The target is a C40 family peptidase from an Armatimonadota bacterium, possibly one domain of a larger protein. The site is built largely from loops carrying tyrosines, serines and glycines, with a few basic side chains on the neighbouring strands and helices.

Target sequence: MKPTTDEAADALIMRLVAEAREEKATTVSDSEASAKLKSKAVQQALKLRGSRYRYGGSSRGGFDCSGFTQYVYKRMGVNLPHSSAAQFKCGEPVARKDLKPGDLVFFGRGSRYVGHVGIYIGDNQFVHASNPSRGVVVDSLSAKYYASRYRGARRVRK

Starting design, a 64-residue minibinder: QKYHFAFSRENSEEFAKFVKKNKKLGKSEEELLKLIKKEFEFEDLEEAKEYYKQFKKWFPWLLQ

Structure prediction before any mutation:
């Protein structure tokens, strides 16, 4: 069995923080600046773990899935719509093999349905406002429920 | 929990509309679960039943 979600998330946070500090020590390029911004989005998202789920929510008082991603990215200067289906049309599409921390990952059922969104955090994991019993948590793209419902990913920019 | 269902505002509204429509058509709960499974592409009736159970628990106002 894989490590618990909290243990995996903690290890990833420490690695992302180390990567961000390492990037500061080098000359910044457009590619490095983009990666650093997405690392900050992931850091913000992970700080919100344990937040309540709230139907229609988009603030620290409680989030739904698209309200969570909207809140995180607003703090990074990116205005996302409060709808997972609308977010699926934002930014540039990203192939599964090209996922990077900060990318939006989308789930649904059937070819036309997109009903859920989270933020990829690396190592095949994502953070999202899941449901009222779990709130904001880390889950795996490899878990059966999410693997079978994966719809794609988007990379958004300021 | 056995299932880690994810909910959004729009998928919950869509689910609620579907359930209410079919209940108004007089579908029994067994018939409704079969329709839910098919429409929302659940793997089996057990999954559909658990999803509906959790939905009723967490968002009962949407079914009124």
């Amino acid at each position: 069995m894989k490590p618990t979600t909290d243990e995996a998330a903690d290890a990833l946070i420490m690695r992302l923080v180390a990567e961000a500090r390492e990037e500061k020590a080098t000359t910044v390029s457009d590619s490095e600046a983009s990666a650093k911004l997405k690392s900050k989005a992931v850091q913000q998202a992970l700080k919100l773990r344990g937040s309540r789920y709230r139907y229609g929510g988009s603030s620290r008082g409680g989030f739904d899935c698209s309200g969570f991603t909207q809140y995180v990215y607003k703090r990074m200067g990116v205005n996302l719509p409060h709808s997972s289906a609308a977010q699926f049309k934002c930014g540039e599409p990203v192939a599964r093999k090209d996922l990077k921390p900060g990318d939006l990952v989308f789930f649904g059922r059937g070819s036309r349905y997109v009903g859920h969104v989270g933020i990829y955090i690396g190592d095949n994991q994502f953070v999202h406002a899941s449901n009222p019993s779990r709130g904001v948590v880390v889950d795996s793209l490899s878990a059966k429920y999410y693997a079978s419902r994966y719809r794609g990913a988007r990379r958004v920019r300021k | 929990q056995k299932y880690h269902f994810a909910f959004s505002r729009e998928n919950s509204e869509e689910f609620a509309k579907f359930v209410k429509k079919n209940k108004k058509l007089g579908k029994s709960e067994e018939e409704l679960l079969k329709l839910i499974k098919k429409e929302f592409e659940f793997e089996d009736l057990e999954e559909a039943k658990e999803y509906y159970k959790q939905f009723k628990k967490w968002f009962p106002w949407l079914l009124q």

All structures and binding outcomes here are computed predictions, and nothing is measured.

In the starting model, binder residues 4 to 8 run as a loop past target Y53, H116, S130, N131 and Y145. Helix 1 sits by target Y55, S83, S84 and Y113. Binder residues 40 to 43 face target R109, G110 and K144, and the C-terminal end rests on target Y55 and P132. Each mutant is made from the best design so far. Mutations are always in the binder, and the residues they contact belong to the target.

The first mutant is A6P. A6, in the N-terminal loop, packs against target H116 and forms a backbone hydrogen bond with Y145. The predicted verdict is beneficial, and A6P is kept. P6 gives up that bond, and binder H4 loses one to Y146, but the proline ring lies against H116, Y145 and Y146 together. It probably fills this aromatic patch better than a methyl group does, and may also stiffen the loop.

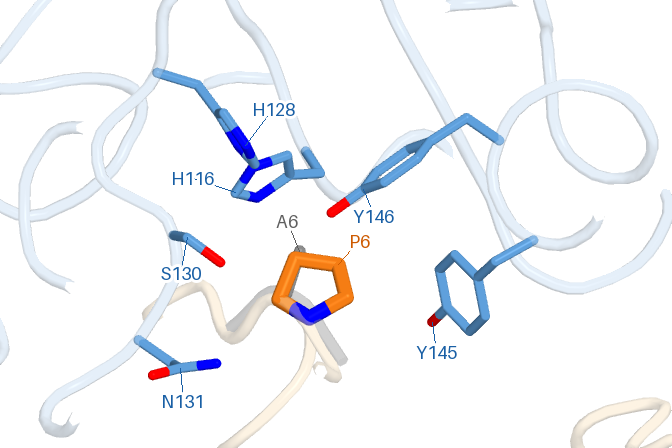
A6P among target H116, Y145 and Y146, with the old side chain in gray, the new one in orange and target residues in blue. Throughout, dashed lines are the polar contacts of just the one model drawn; the text follows the consensus of the predictions, so the two can differ.

F42I+E43F alters the loop after helix 2, where F42 lies against target R109 and E43 forms a salt bridge with K144. Of the two designs, the better predicted binder is the best design so far. I42 only grazes R109, and F43 makes little contact with K144, S148 or R149. Losing an acid beside this basic patch is a likely cost, though the two mutations cannot be separated.

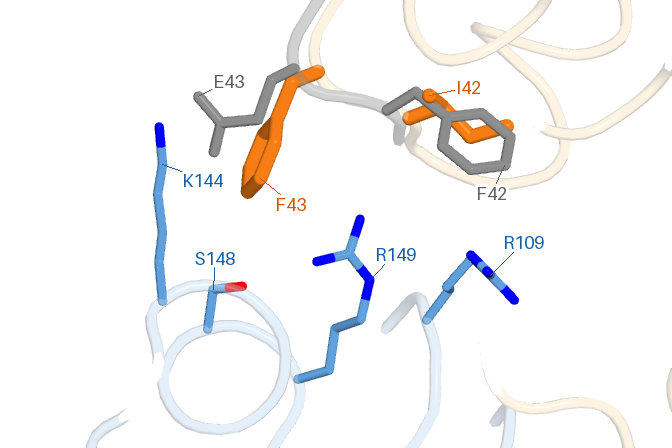
F42I and E43F, with target R109, K144, S148 and R149.

E39A+F42V+L62W touches three places. E39, in helix 2, hydrogen-bonds to target Y113, F42 rests on R109, and L62, near the C-terminus, rests on Y55. Modelled with the target, the mutant appears to be a much weaker binder and is dropped. The model cannot place it reliably, so there are no new contacts to read and no way to tell which mutation matters.

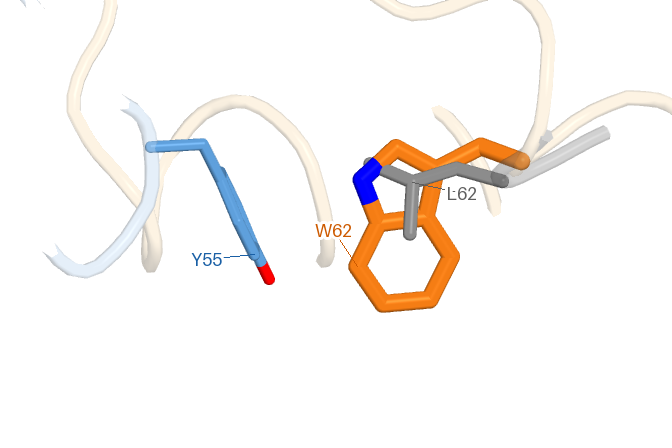
L62W beside target Y55.

F5I+F7M+W58N replaces three aromatic residues. F5 packs against target Y145 and hydrogen-bonds through its backbone to N131. F7 makes backbone hydrogen bonds to Y53 and S130, and W58, in helix 3, covers N131, P132 and S133. The predicted hold on the target is tighter, and all three mutations are carried forward. I5 keeps the contacts of F5, M7 keeps the backbone bonds and packs against N131 and P132, and N58 touches only P132. Elsewhere, binder E39 gains a salt bridge with R109 while E47 loses one with R149. Less bulk around target N131 and P132 may let the binder seat better, but the credit belongs to the set.

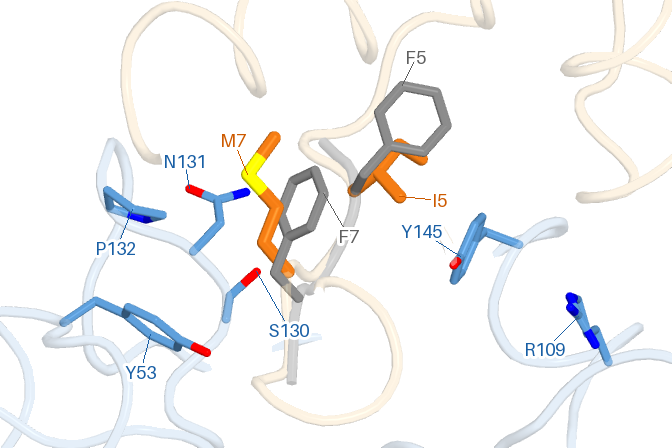
F5I and F7M, with target Y53, S130, N131, P132 and Y145.

E43L changes the loop glutamate that both packs against target K144 and forms a salt bridge with it. Computed against the best design so far, the outcome is strongly negative for binding, and E43 stays. L43 still touches the lysine but cannot pair with its charge. With only one mutation involved, the carboxylate looks like the important feature, which also fits the earlier loss with F42I+E43F.

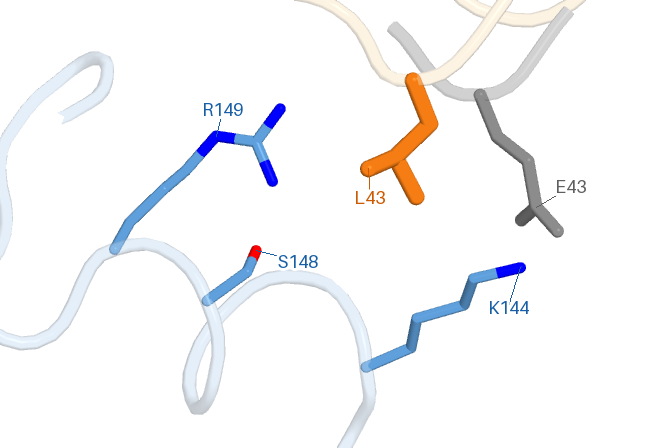
E43L, with target K144, S148 and R149.

Next is P6D+E10D. P6 sits against target H116, S130, Y145 and Y146. E10, in helix 1, hydrogen-bonds to the S83 and S84 side chains and the S84 backbone, and its own backbone bonds to Y113. The predicted verdict is severely detrimental, and the mutant is discarded. No dependable binding mode emerges. Aspartate could be a poor fit for the aromatic patch at position 6, too short to reach the serines from position 10, or both.

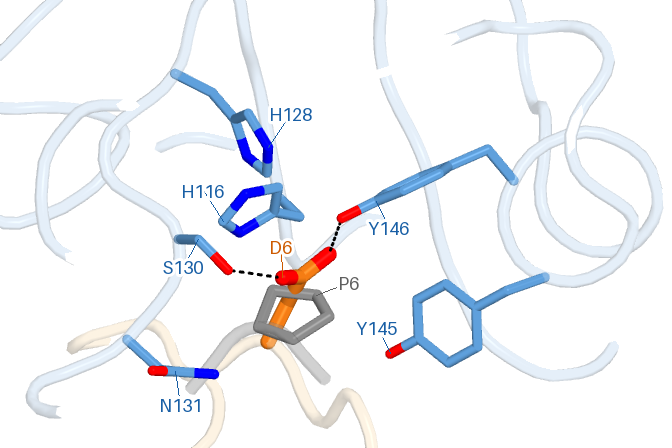
P6D, with target H116, S130, Y145 and Y146.

M7Q+N58Q puts glutamine at two positions near target P132. M7 packs against N131 and P132 and has backbone bonds to Y53 and S130, while N58 touches P132. Of the two designs, the best design so far is predicted to bind far better. The mutant's placement is too uncertain to interpret. A polar amide may be a poor substitute for methionine against the proline ring, but N58Q could be equally responsible.

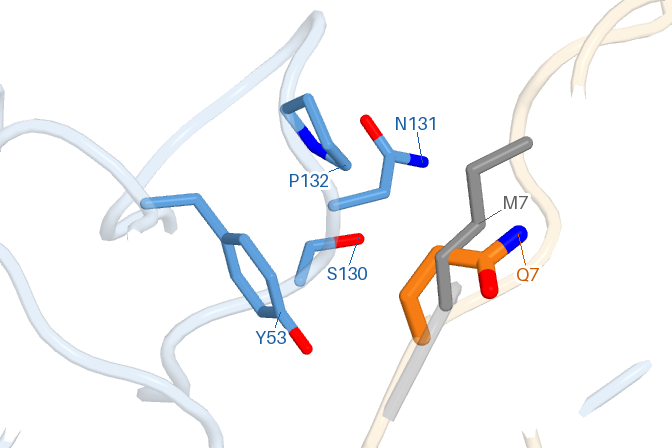
M7Q, with target Y53, S130, N131 and P132.

In R9T+E10M+N58W, the helix 1 residue R9 starts out packed against target Y55, salt-bridged to D64 and hydrogen-bonded to the H82 backbone. E10 holds S83 and S84, and N58 touches P132. In the modelled complex this mutant seems a far weaker binder, so it is not kept. T9 retains Y55 but has only a hydrogen bond to D64 and none to H82. M10 merely lies against A85, and W58 covers N131 and P132. The loss of helix 1's polar anchors is a plausible cause, although the returning tryptophan may contribute.

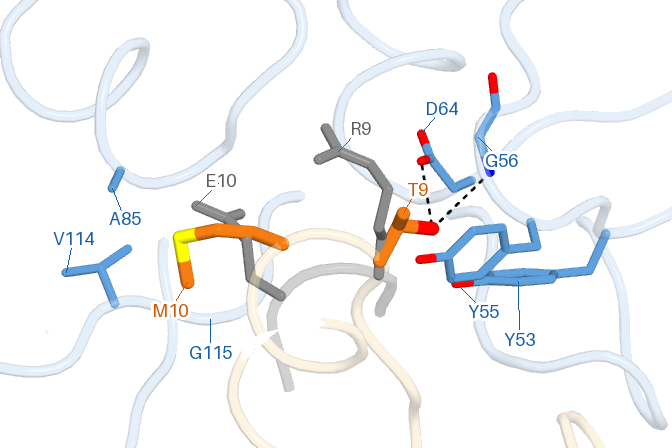
R9T and E10M, with target Y53, Y55, D64 and A85.

E10R+F42A changes the glutamate bonded to target S83 and S84, along with F42, which at this stage only brushes R149. The predicted hold is much looser, and the mutant is set aside. It finds no convincing position on the target. Arginine cannot accept hydrogen bonds from the serines as a carboxylate does, which may explain the result. Aspartate, methionine and arginine at position 10 all accompany large predicted losses, though none is tested alone.

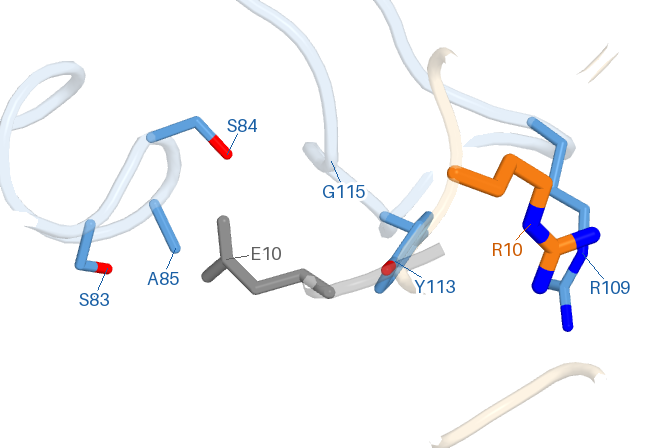
E10R laid onto the earlier design's pose, with target S83, S84, A85 and Y113.

E29L+D44S involves E29, in helix 2, and D44, in the loop that follows it. Neither has a persistent contact with the target. Computed against the best design so far, the outcome is positive for binding, and both mutations are adopted. L29 and S44 make no lasting contact either, so the interface does not explain the gain. An effect on the binder's own fold is possible.

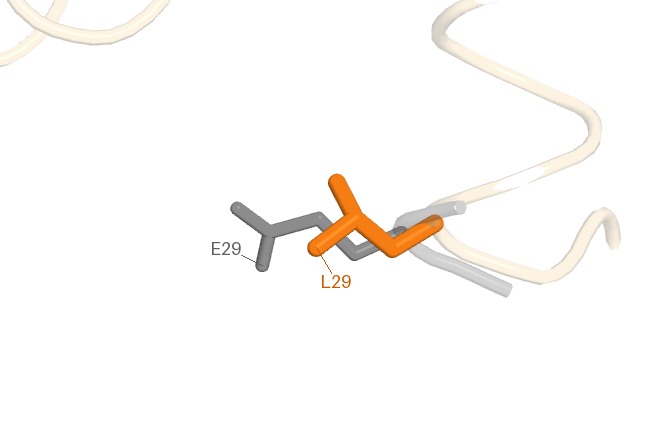
E29L, with no target residue close enough to be drawn.

E39Q changes the helix 2 glutamate that now forms a salt bridge with target R109. The predicted verdict is detrimental, and E39 stays. Q39 reaches R109 only through a backbone hydrogen bond, and binder E10 loses a bond to the A85 backbone. Glutamine has nearly the shape of glutamate, so the missing charge is the likely reason.

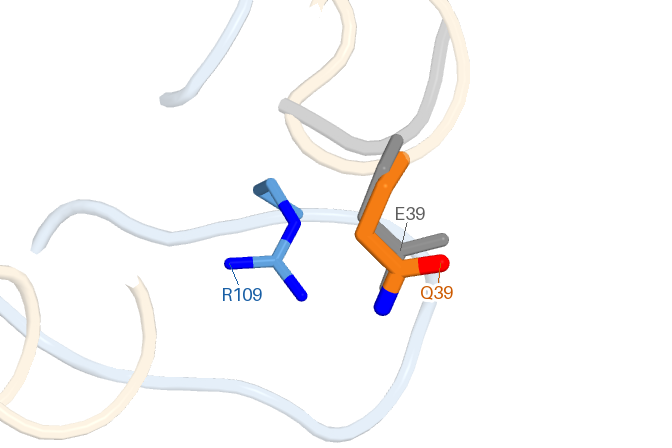
E39Q beside target R109.

The next mutant is N11S+F40R. N11, in helix 1, hydrogen-bonds to target Y113 through both side chain and backbone, and packs against G115. F40, in helix 2, lies on R109 and makes a backbone bond to R149. Of the two designs, the prediction favors the best design so far. S11 still touches Y113 and keeps its backbone bond, but loses the side-chain bond and the G115 contact. R40 keeps the bond to R149 but brings a positive charge close to R109. Either the shorter reach or the repulsion could account for the loss.

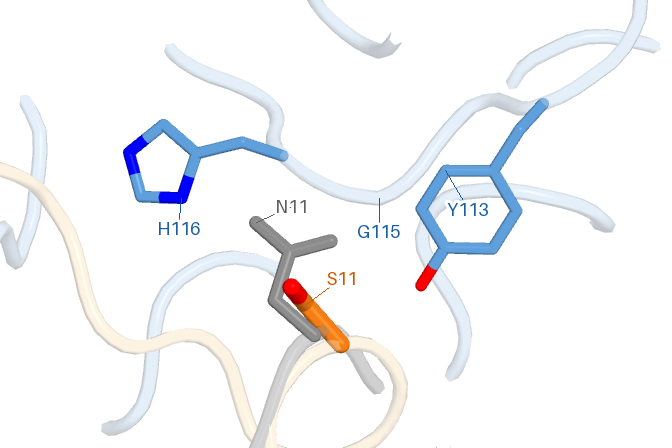
N11S, with target Y113, G115 and H116.

I5F+M7F+N58W restores the three starting aromatics. I5 currently packs against target Y145, M7 against N131 and P132, and N58 against P132. Modelled in complex, the mutant looks like a much weaker binder and is rejected. F5 matches the contacts of I5, and W58 spreads over N131, P132 and S133, but F7 keeps only its backbone bonds. Binder Y3 loses a backbone bond to N131, R9 loses one to Y53, and P6 comes off S130, while E41 gains contacts with G110 and S111. As in the forward swap, the bulky set appears to keep the N-terminal loop from seating well.

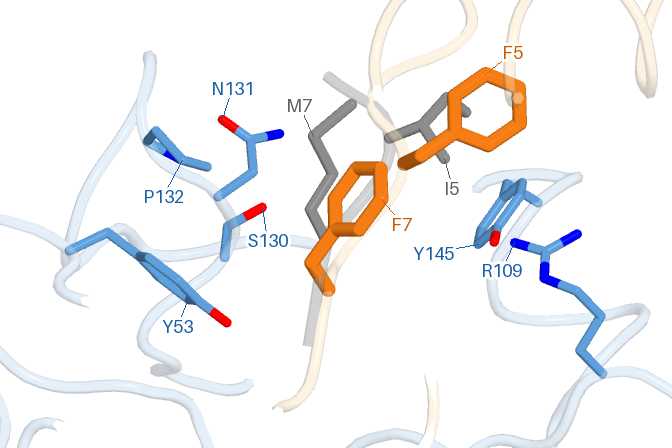
I5F and M7F, with target Y53, S130, N131, P132 and Y145.

I5F+E14Q+F40M combines changes in three regions. I5 rests on target Y145, with a backbone bond to N131. E14, in helix 1, packs against Y113 and forms a salt bridge with R109, and F40 lies on that same arginine. The predicted hold is looser, so none of these is retained. F5 and M40 reproduce the old contacts, whereas Q14 only skims R109 and Y113. The Y3 bond to N131 and the P6 contact with S130 disappear again, as does M7 packing on P132. That recurrence hints at F5 disturbing the loop, though the changes at 14 and 40 may share the cost.

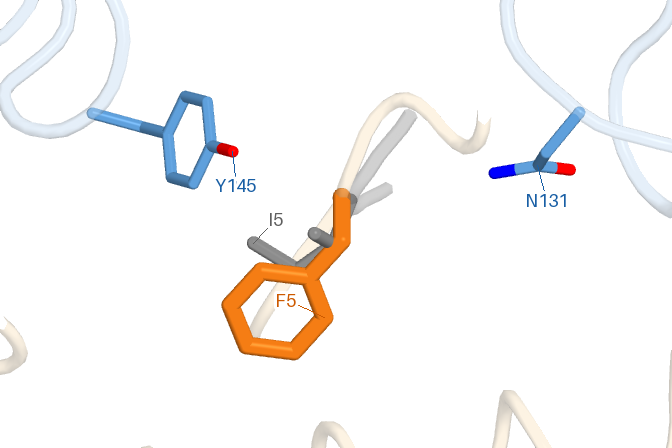
I5F, with target N131 and Y145.

N11D+S12T changes two neighbours in helix 1. N11 hydrogen-bonds to target Y113 and packs against G115, and S12 has only a glancing contact with Y55. Computed against the best design so far, the outcome is positive for binding, and the pair is kept. D11 and T12 make the same contacts as their predecessors, so no new interaction accounts for it. Aspartate may accept the Y113 hydrogen bond more strongly or suit this basic region, but T12 could also be contributing.

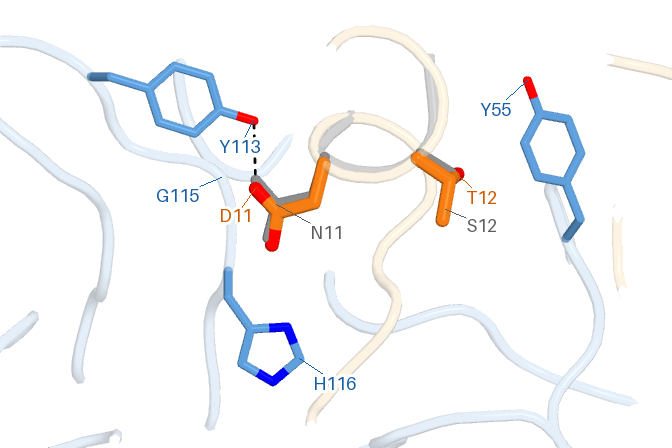
N11D and S12T, with target Y55, Y113, G115 and H116.

I5M changes only the loop residue that packs against target Y145 and bonds through its backbone to N131. The predicted verdict is heavily detrimental, and I5 stays. M5 keeps both contacts, yet binder H4 comes off R134 and P6 comes off S130. Isoleucine branches at its beta carbon, unlike methionine or phenylalanine, and may hold the loop in an extended shape that positions its neighbours.

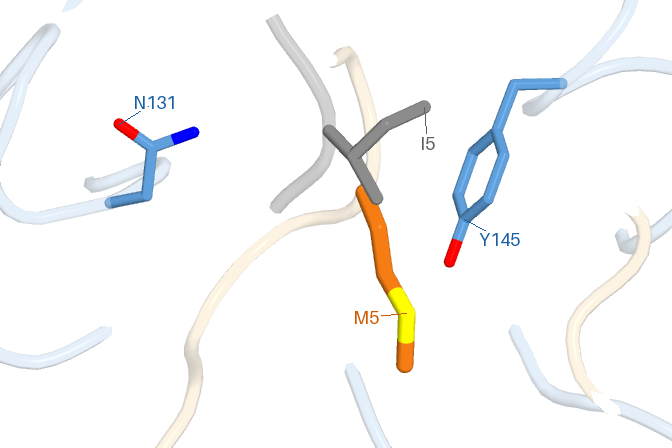
I5M, with target N131 and Y145.

E14W replaces a helix 1 glutamate whose only steady contact in the current model is packing against target Y113. Of the two designs, neither is predicted to be the better binder, so E14 remains. W14 also packs against Y113, and binder H4 loses its contact with R134. Position 14 seems able to do without its charge, at least when the replacement still lies on the tyrosine.

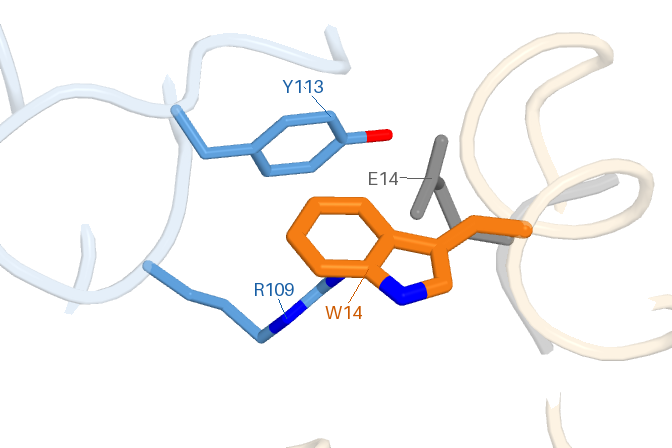
E14W, with target R109 and Y113.

The best design overall carries F5I+A6P+F7M+N11D+S12T+E29L+D44S+W58N. It is predicted to bind far better than the starting design, and its interface is modelled with confidence.

Final design: QKYHIPMSREDTEEFAKFVKKNKKLGKSLEELLKLIKKEFEFESLEEAKEYYKQFKKNFPWLLQ

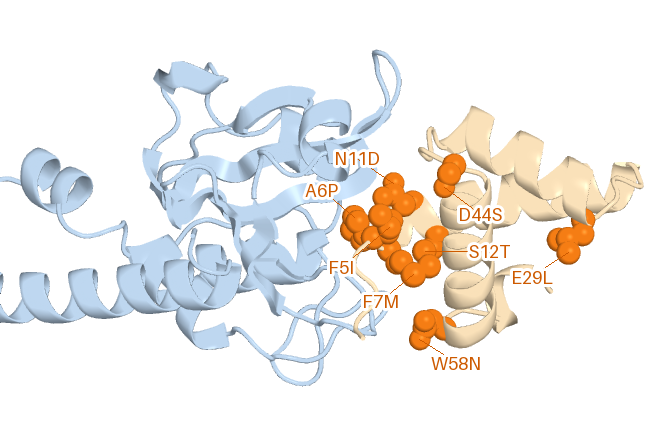
The whole final complex, with the target in pale blue, the binder in pale orange and the side chains that differ from the start as orange spheres.

For this target, the predictions favor an N-terminal loop that makes backbone hydrogen bonds to target Y53, S130 and N131. It does best with isoleucine at binder position 5 against Y145, and proline at 6 against H116, Y145 and Y146. Methionine at 7 and asparagine at 58 suit the surface around target P132, on evidence from combined mutations. In helix 1, the favored arrangement is binder R9 paired with target D64, E10 bonded to S83 and S84, and D11 bonded to Y113, again without single-mutation tests. Position 14 accepts glutamate or tryptophan. Binder F59, W61 and L62 cover target Y55 in the final model, though their contribution is not isolated.

The clearest predicted charge preferences are for glutamate at binder positions 39 and 43, facing target R109 and K144. The predictions argue against neutralizing either one, and against methionine at 5. More tentatively, they disfavor replacing E10, placing a positive charge at 40 beside target R109, and restoring the aromatic set at 5, 7 and 58.